# Reading an antibody interface on a cupin domain protein

The surface this antibody covers on the cupin domain protein of Fannyhessea vaginae is part strand, part loop. The strands offer hydrophobic side chains and exposed backbone, while the loops add prolines, small polar residues and lysines.

The target sequence: MPIQDEQTSRAFLGIVQNLPITREGIVSKVPFETKNMQVSVFSVAKGQEISEHTSPKAVIVTLISGALNFTVGQAVHHMVAGDFIYLAPNEPHALSACEDSRVQLVMFSAK

The starting antibody Fv: VH: QVQLVQSGAEVKKPGASVKVSCKAFGYSFLFYYIHWVRQAPGQGLEWVGWILVSEGYTNYAQKFQGRVTMTRDTSISTAYMELSRLRSDDTAVYYCARRSVTTEFMDIWGQGTMVTVSS VL: DIQMTQSPSSVSASVGDRVTIACRASESIDMFLNWYQQRPGKAPQLLIYAASFLQSGVPSRFSGSGSGTDFTLTINSLQPEDFATYYCQQGYGFDWTFGGGTKLEIK

Predicted starting complex, target first:
């Protein structure tokens, strides 16, 4: 994947439309990635989990469709479509899909 | 059980190519990168590159640019690394390892594939 | 490329000892530093990620610290199974690099 130029505006259309829910799985796309930031979208089949982990990057997690239980540290948040969470650098987090879900992540250096 | 299982050892002559496979079990293959890391006998670990499984995009260490090709077949959950124009200093164990698109670490590694390049 | 320098290259210690391994990056890598353990004849295994977070299943006698350019791995109360080579690895750049390794030998 070529490093994308942060100095040029770009549009990424139809990404969620072309992101299938697969049986028992998680599918990702990473349409934009530079040294300082990554934008990814992924589908999460109902019942799938992403185990607790951290990143030195700050993260904005936006629920596009479906429903998630999203854990931030010790707190559990029930997300519905349109909700988002800001994760500070190094904040432990995890998720589980209550419904087939589509999620966008914006990961970036917050320094 | 989450695991990566690699193809068997290879013996090659200088100038040939080798293609190593890495089959994934027990996890969402399309959510991950597959990294390749090699280790010459008695030496340290050397990063070769990665492939983004879902889209097939690759990033190769500068040293291997032009000689390595990473591919995958999503229908059989298998990643491949092909190294061409082999030389004796390409003799190494080649590992695959996974990385989630949401992380910056390699949490599960294959068992390694010994590639020996000798006349 | 970001060069990773590990020291020492080898160390001998006794069971029960506290061992510290250093890793230095040629430029700031923030907290994008991972530690791996490799036992003889085996694949590497992740121990610590993001400088200080233990991977699931890793004993609490392992700890990591540091940020920027200077990082350490500490093993408290060394056990016989800790005989291995330890590697640091930066995940900051698009080109990933490993330190040269530290071989830990049990007296």
């Amino acid at each position: 994947m070529p490093i994308q130029d942060e100095q040029t505006s770009r549009a990424f259309l139809g990404i969620v439309q072309n992101l299938p829910i697969t049986r028992e799985g998680i599918v990702s796309k990473v349409p934009f990635e530079t040294k300082n930031m990554q934008v990814s979208v992924f589908s999460v089949a109902k019942g799938q989990e992403i185990s607790e982990h951290t990143s030195p990057k700050a993260v904005i997690v936006t629920l596009i469709s479906g429903a998630l239980n999203f854990t931030v540290g010790q707190a559990v948040h029930h997300m519905v479509a349109g909700d988002f969470i800001y994760l500070a650098p190094n904040e432990p987090h995890a998720l589980s899909a209550c419904e087939d879900s589509r999620v966008q992540l914006v990961m970036f250096s917050a320094k | 059980q989450v695991q990566l299982v690699q193809s068997g050892a290879e013996v090659k002559k200088p100038g040939a190519s080798v293609k190593v496979s890495c089959k994934a079990f027990g996890y969402s293959f399309l959510f991950y990168y597959i990294h390749w890391v090699r280790q010459a006998p008695g030496q340290g670990l050397e990063w070769v590159g990665w492939i983004l499984v879902s889209e097939g995009y690759t990033n190769y260490a500068q040293k291997f640019q032009g000689r390595v090709t990473m591919t995958r077949d999503t229908s059989i959950s298998t990643a491949y690394m092909e190294l061409s124009r082999l030389r004796s200093d390409d003799t190494a164990v080649y590992y695959c390892a996974r990385r989630s698109v949401t992380t910056e670490f390699m949490d599960i590694w294959g068992q390694g594939t010994m590639v020996t390049v000798s006349s | 490329d970001i060069q990773m320098t590990q020291s020492p290259s080898s160390v001998s210690a006794s069971v029960g000892d506290r061992v510290t391994i250093a890793c230095r990056a040629s430029e700031s890598i923030d907290m994008f530093l991972n530690w791996y353990q490799q036992r003889p004849g085996k694949a590497p295994q992740l121990l610590i990620y993001a400088a200080s977070f233990l991977q699931s299943g890793v004993p609490s006698r392992f700890s990591g610290s540091g940020s920027g350019t200077d990082f350490t791995l500490t093993i408290n109360s060394l056990q016989p199974e800790d005989f291995a080579t330890y590697y640091c690895q930066q995940g900051y750049g698009f080109d990933w690099t490993f330190g040269g390794g530290t071989k830990l030998e049990i007296k």

Antibody residues carry HC or LC for the heavy or light chain, and numbering runs sequentially along each chain. The structures here are computed rather than measured, and so is every effect on binding.

## 1. HC E104R/LC Y92H

HC E104, in CDR-H3, forms a salt bridge with target K57, and LC Y92, in CDR-L3, rests against target K35. Compared with the start, this candidate's predicted binding is far worse.

No reliable bound arrangement emerges. Placing arginine near a lysine may turn attraction into repulsion, though the histidine could share the blame.

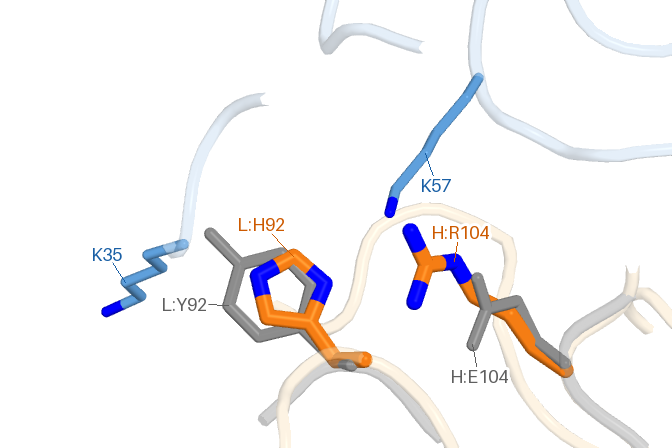
HC E104R/LC Y92H overlaid on the earlier pose near target K35 and K57, with old side chains gray, new ones orange and target residues blue. Only one of the repeated predictions is pictured each time, with dashes for its possible hydrogen bonds; the text goes by what most predictions agree on, which may be fewer bonds.

## 2. LC F94L

LC F94, in CDR-L3, lies against target I3, T34 and K35. When you put leucine there, predicted affinity holds.

Leucine keeps only the contact with target I3. Elsewhere, HC Y33 gains a hydrogen bond to target Q38, and LC D30 loses its salt bridge to target K111. The ring appears dispensable, but the start remains the working design.

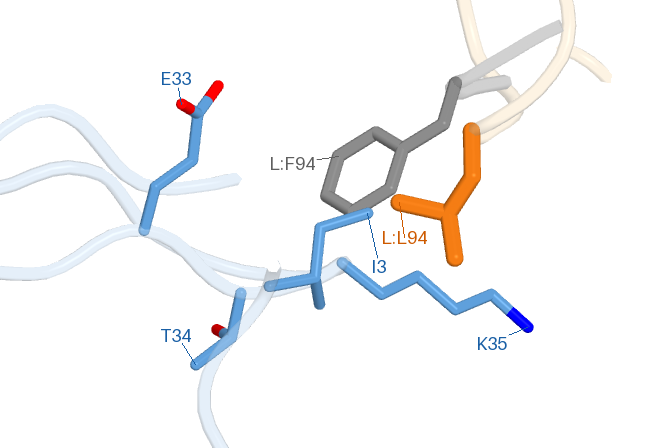
LC F94L beside target I3, E33, T34 and K35.

## 3. HC S28I/LC F32W

HC S28, in CDR-H1, touches target I26 and hydrogen-bonds to its backbone. LC F32, in CDR-L1, covers target P56 and K57. The modeled effect of changing both is a large reduction in binding.

The antibody cannot be placed with confidence. Isoleucine lacks serine's hydroxyl, and tryptophan may crowd the target loop, so either could be responsible.

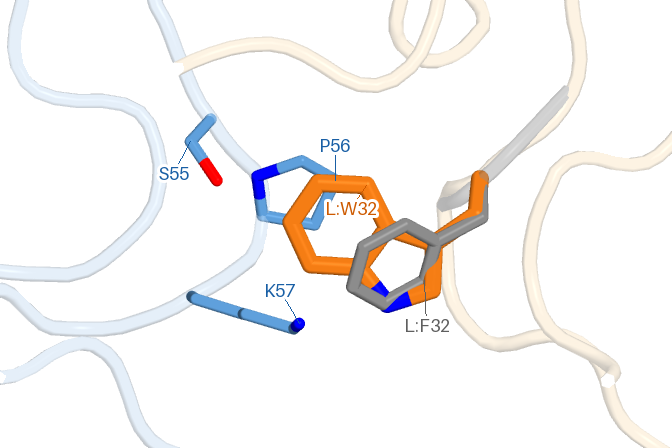
LC F32W overlaid on the earlier pose, with target S55, P56 and K57.

## 4. HC V53T/LC F53Y

HC V53, in CDR-H2, has no lasting contact with the target, while LC F53, in CDR-L2, leans on target T54 and N90. Per the model, this pair probably enhances recognition, and it becomes the working design.

Tyrosine keeps the ring's packing and adds a hydrogen bond to the backbone of target N90. That plausibly explains the gain, although HC T53, still without a steady partner, could help indirectly.

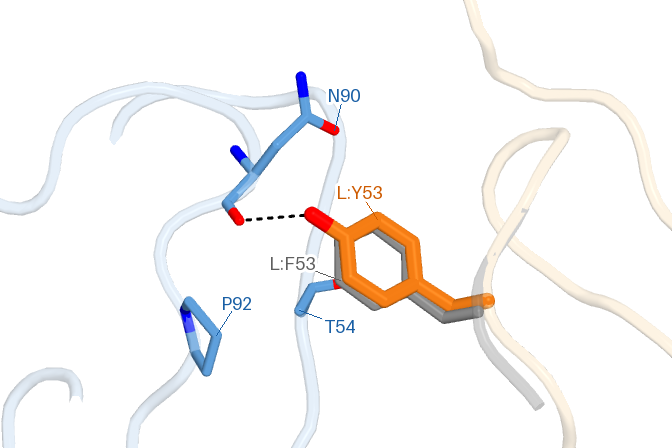
LC F53Y with target T54, N90 and P92.

## 5. LC G91S/LC F94L

Both positions lie in CDR-L3, where LC G91 makes no consistent target contact and LC F94 meets target I3, T34 and K35. Predicted binding under these changes is improved, and both are carried forward.

Leucine touches target I3 and K35, while serine finds no regular partner. LC F94L alone is neutral in candidate 2, so serine may help shape the loop, but the background has changed too. The contacts do not explain the gain.

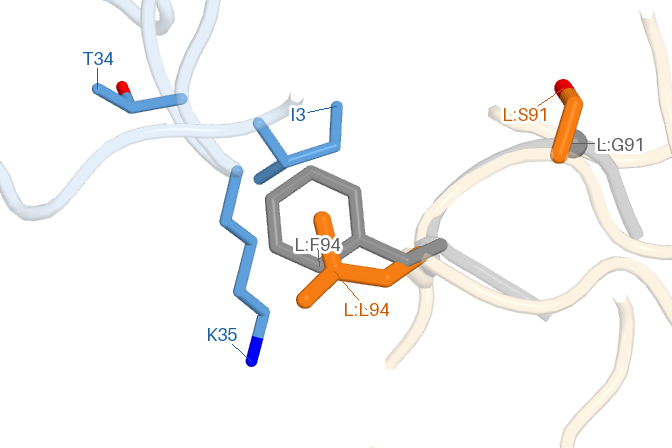
LC G91S/LC F94L near target I3, T34 and K35.

## 6. HC E55L

HC E55, in CDR-H2, lies along target K29 and hydrogen-bonds to the backbone of target V30. Set against the working design, the leucine variant is predicted to bind far worse.

Its position on the target is uncertain. Leucine's side chain can neither accept a hydrogen bond nor complement a nearby lysine's charge, which suggests that the carboxylate matters.

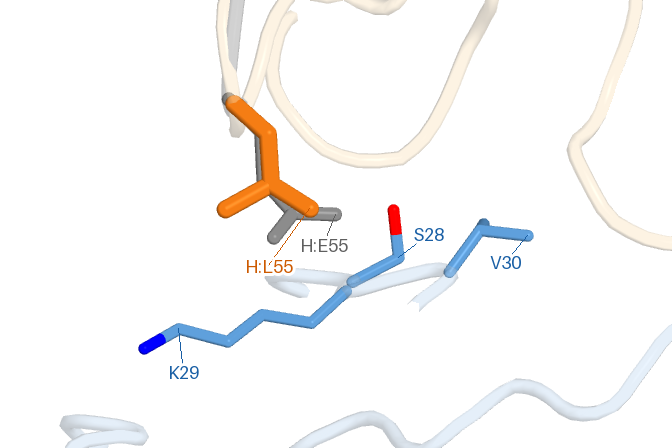
HC E55L superimposed on the earlier pose beside target S28, K29 and V30.

## 7. HC S28V/HC T102H

HC S28 engages target I26 through packing and a backbone hydrogen bond. HC T102, in CDR-H3, hydrogen-bonds to target H53 and touches target L105. With valine and histidine in their places, computed affinity falls sharply.

There is no trustworthy complex to inspect. Valine removes a hydroxyl, and histidine may be too bulky for threonine's space, but their effects cannot be separated.

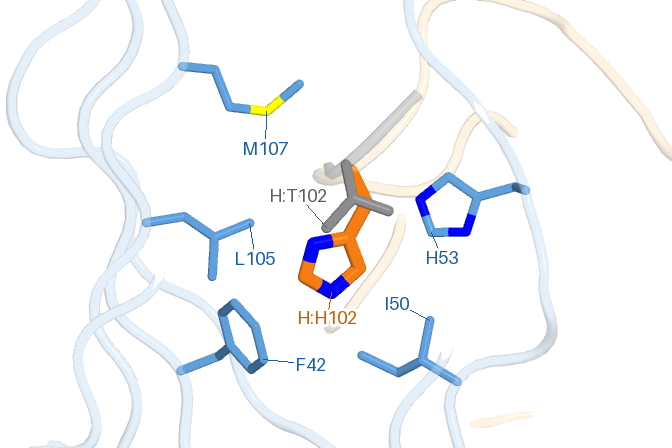
HC T102H overlaid on the earlier pose among target F42, I50, H53, L105 and M107.

## 8. HC Y33N/HC T102H

In the working design, HC Y33 of CDR-H1 hydrogen-bonds to target E33 and Q38, while HC T102 meets target H53 and L105. The predicted effect of this pair is a steep drop in binding.

Again the placement is unreliable. HC T102H is a suspect shared with candidate 7, yet it is never tested alone, and asparagine may fall short of tyrosine's partners.

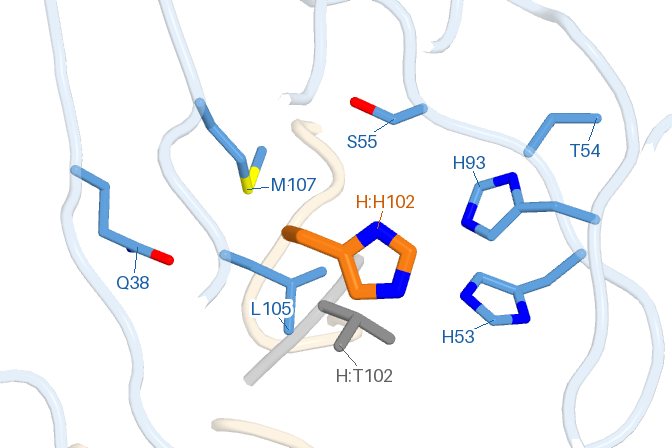
HC T102H with surrounding target residues, including Q38, H53 and L105.

## 9. HC Y57R/LC Y92D

HC Y57, in CDR-H2, rests on target M1 and hydrogen-bonds to its backbone, and LC Y92 sits against target K35. According to the model, these changes probably leave recognition intact.

Arginine forms a salt bridge with target E33 and a hydrogen bond to the backbone of target V30, while aspartate pairs with target K35. HC W50 also gains contact with target E33, and the HC V101 backbone bonds to target Q38. The new interactions may only repay the lost aromatic packing and the cost of pulling water off charged groups. The working design stays as it is.

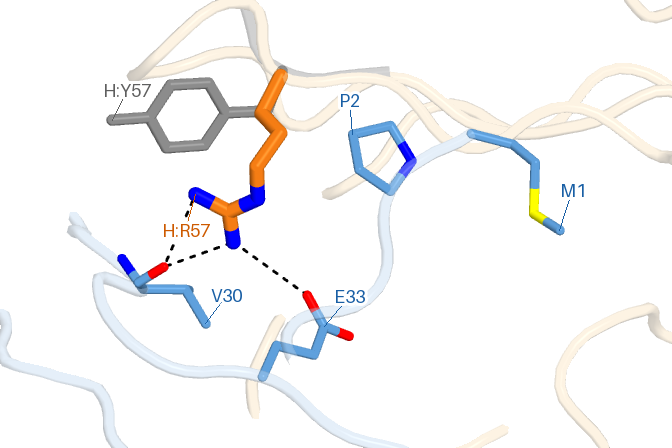
HC Y57R with target M1, P2, V30 and E33.

## 10. HC Y33K/HC V101N

HC Y33 bonds to target E33 and Q38, and HC V101, in CDR-H3, presses against target S28. Modeled binding under this pair is severely impaired.

No dependable binding geometry results. Lysine might seem a match for target E33, but a flexible chain may be a poor substitute for a hydroxyl held on a rigid ring. Asparagine may also disturb the packing that valine provides.

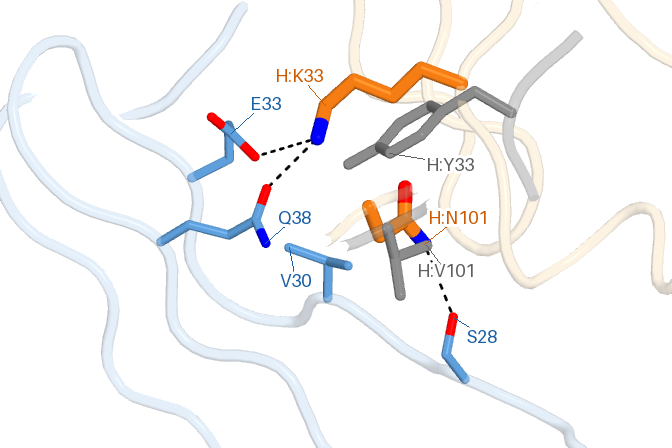
HC Y33K/HC V101N near target S28, V30, E33 and Q38.

## 11. HC E55D/LC F32M

HC E55 reaches target K29 and the backbone of target V30, while LC F32 covers target P56 and K57. Weighed against the working design, this candidate's computed binding is much worse.

Aspartate only grazes glutamate's partners, whereas methionine retains those of phenylalanine. HC E104 trades a hydrogen bond to target S55 for a salt bridge with target K57, and LC M31 loses contact with target P56. Together with candidate 6, this suggests that HC position 55 needs reach as well as charge, though methionine may contribute to the loss.

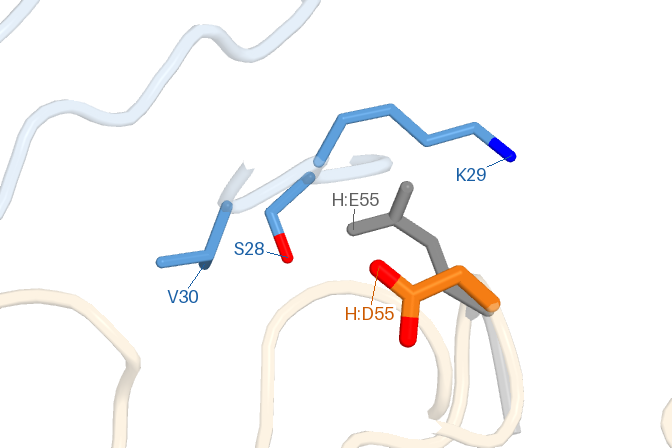
HC E55D beside target S28, K29 and V30.

## 12. HC L52N/LC F32R

HC L52, in CDR-H2, makes hydrophobic contact with target V30, and LC F32 lies over target P56 and K57. When you introduce both changes, expected affinity falls a long way.

Asparagine hardly reaches target V30, and arginine brings positive charge close to target K57, making repulsion a likely factor. Other contacts shift as well: HC S28 and HC Y33 lose hydrogen bonds to target I26 and Q38, respectively, while CDR-H3 settles against target F42.

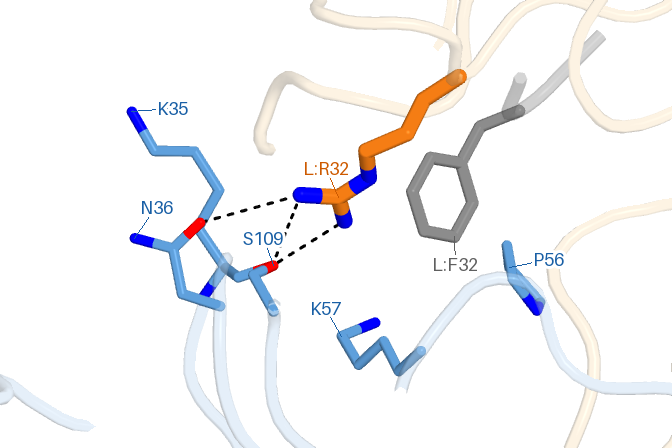
LC F32R among target K35, N36, P56, K57 and S109.

## 13. LC Y53W

LC Y53 touches target T54 and N90 and hydrogen-bonds to the latter's backbone. Per the model, tryptophan probably enhances recognition, and it joins the working design.

The larger ring keeps target T54, gives up target N90 and reaches target P92. Aromatic faces often pack well against proline, which may outweigh the lost bond. Tyrosine and tryptophan thus seem to extend phenylalanine's grip in different ways.

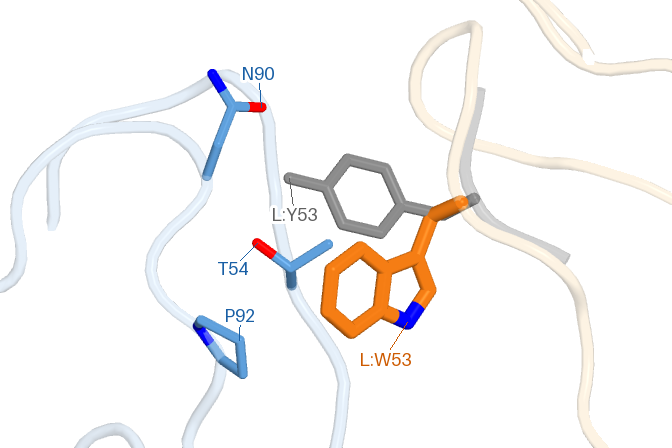
LC Y53W with target T54, N90 and P92.

## 14. LC E27Q

LC E27, in CDR-L1, only brushes target K35. With glutamine in its place, predicted binding is preserved.

Glutamine has no persistent target contact, so this peripheral charge probably contributes little. The change is not kept.

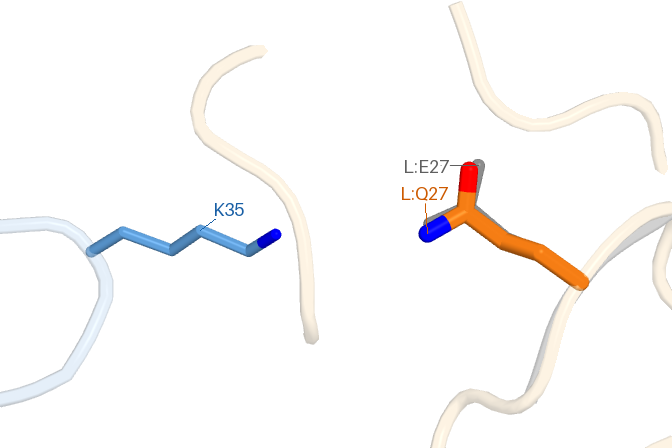
LC E27Q and target K35.

## 15. HC L52E

HC L52 rests against target V30. Compared with the working design, the glutamate variant is predicted to bind about equally well.

Glutamate just skims target S28 and V30, suggesting that leucine's packing is dispensable. That also points toward LC F32R as the larger problem in candidate 12, although asparagine need not behave like glutamate. The working design keeps leucine.

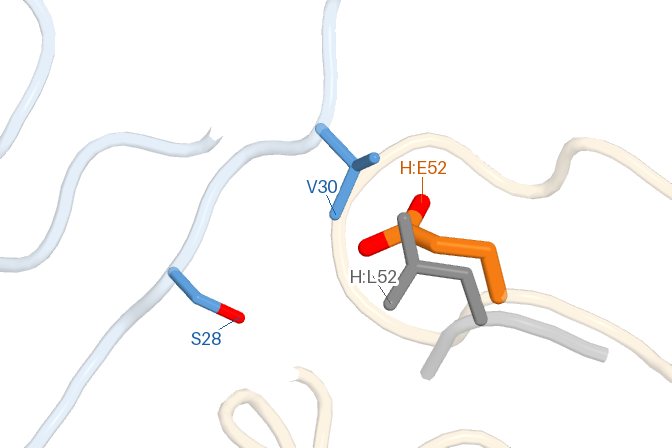
HC L52E near target S28 and V30.

## What the target wants

The best design is candidate 13, which carries HC V53T/LC F53W/LC G91S/LC F94L. Its predicted binding is far better than the start's, and its interface is modeled with confidence.

Its sequence: VH: QVQLVQSGAEVKKPGASVKVSCKAFGYSFLFYYIHWVRQAPGQGLEWVGWILTSEGYTNYAQKFQGRVTMTRDTSISTAYMELSRLRSDDTAVYYCARRSVTTEFMDIWGQGTMVTVSS VL: DIQMTQSPSSVSASVGDRVTIACRASESIDMFLNWYQQRPGKAPQLLIYAASWLQSGVPSRFSGSGSGTDFTLTINSLQPEDFATYYCQQSYGLDWTFGGGTKLEIK

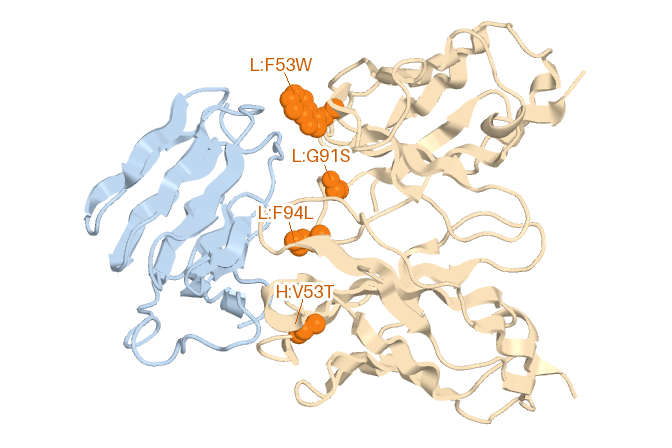
The whole final complex, with the target pale blue, the antibody pale orange and side chains that differ from the start as orange spheres.

The predictions favor a heavy chain that hydrogen-bonds to exposed target backbone, through HC S28, HC L30, HC S54 and HC E55, while HC F31 covers hydrophobic target I26, F42 and I50. The case for glutamate at HC 55 is the most direct. Paired changes also support keeping the hydroxyls of HC S28, HC Y33 and HC T102, a small hydrophobic residue at HC 101 and an acid at HC 104.

On the light chain, they favor aromatic rings against loop prolines: LC F32 on target P56 and LC W53 on target P92. In CDR-L3, leucine at LC 94 does well alongside serine at LC 91. HC 52 and LC 27 tolerate some variation, as do HC 57 and LC 92 when changed together.

The predictions argue against positive charge near target K57, a shorter or nonpolar side chain at HC 55 and, less certainly, extra bulk at HC 102 or LC 32.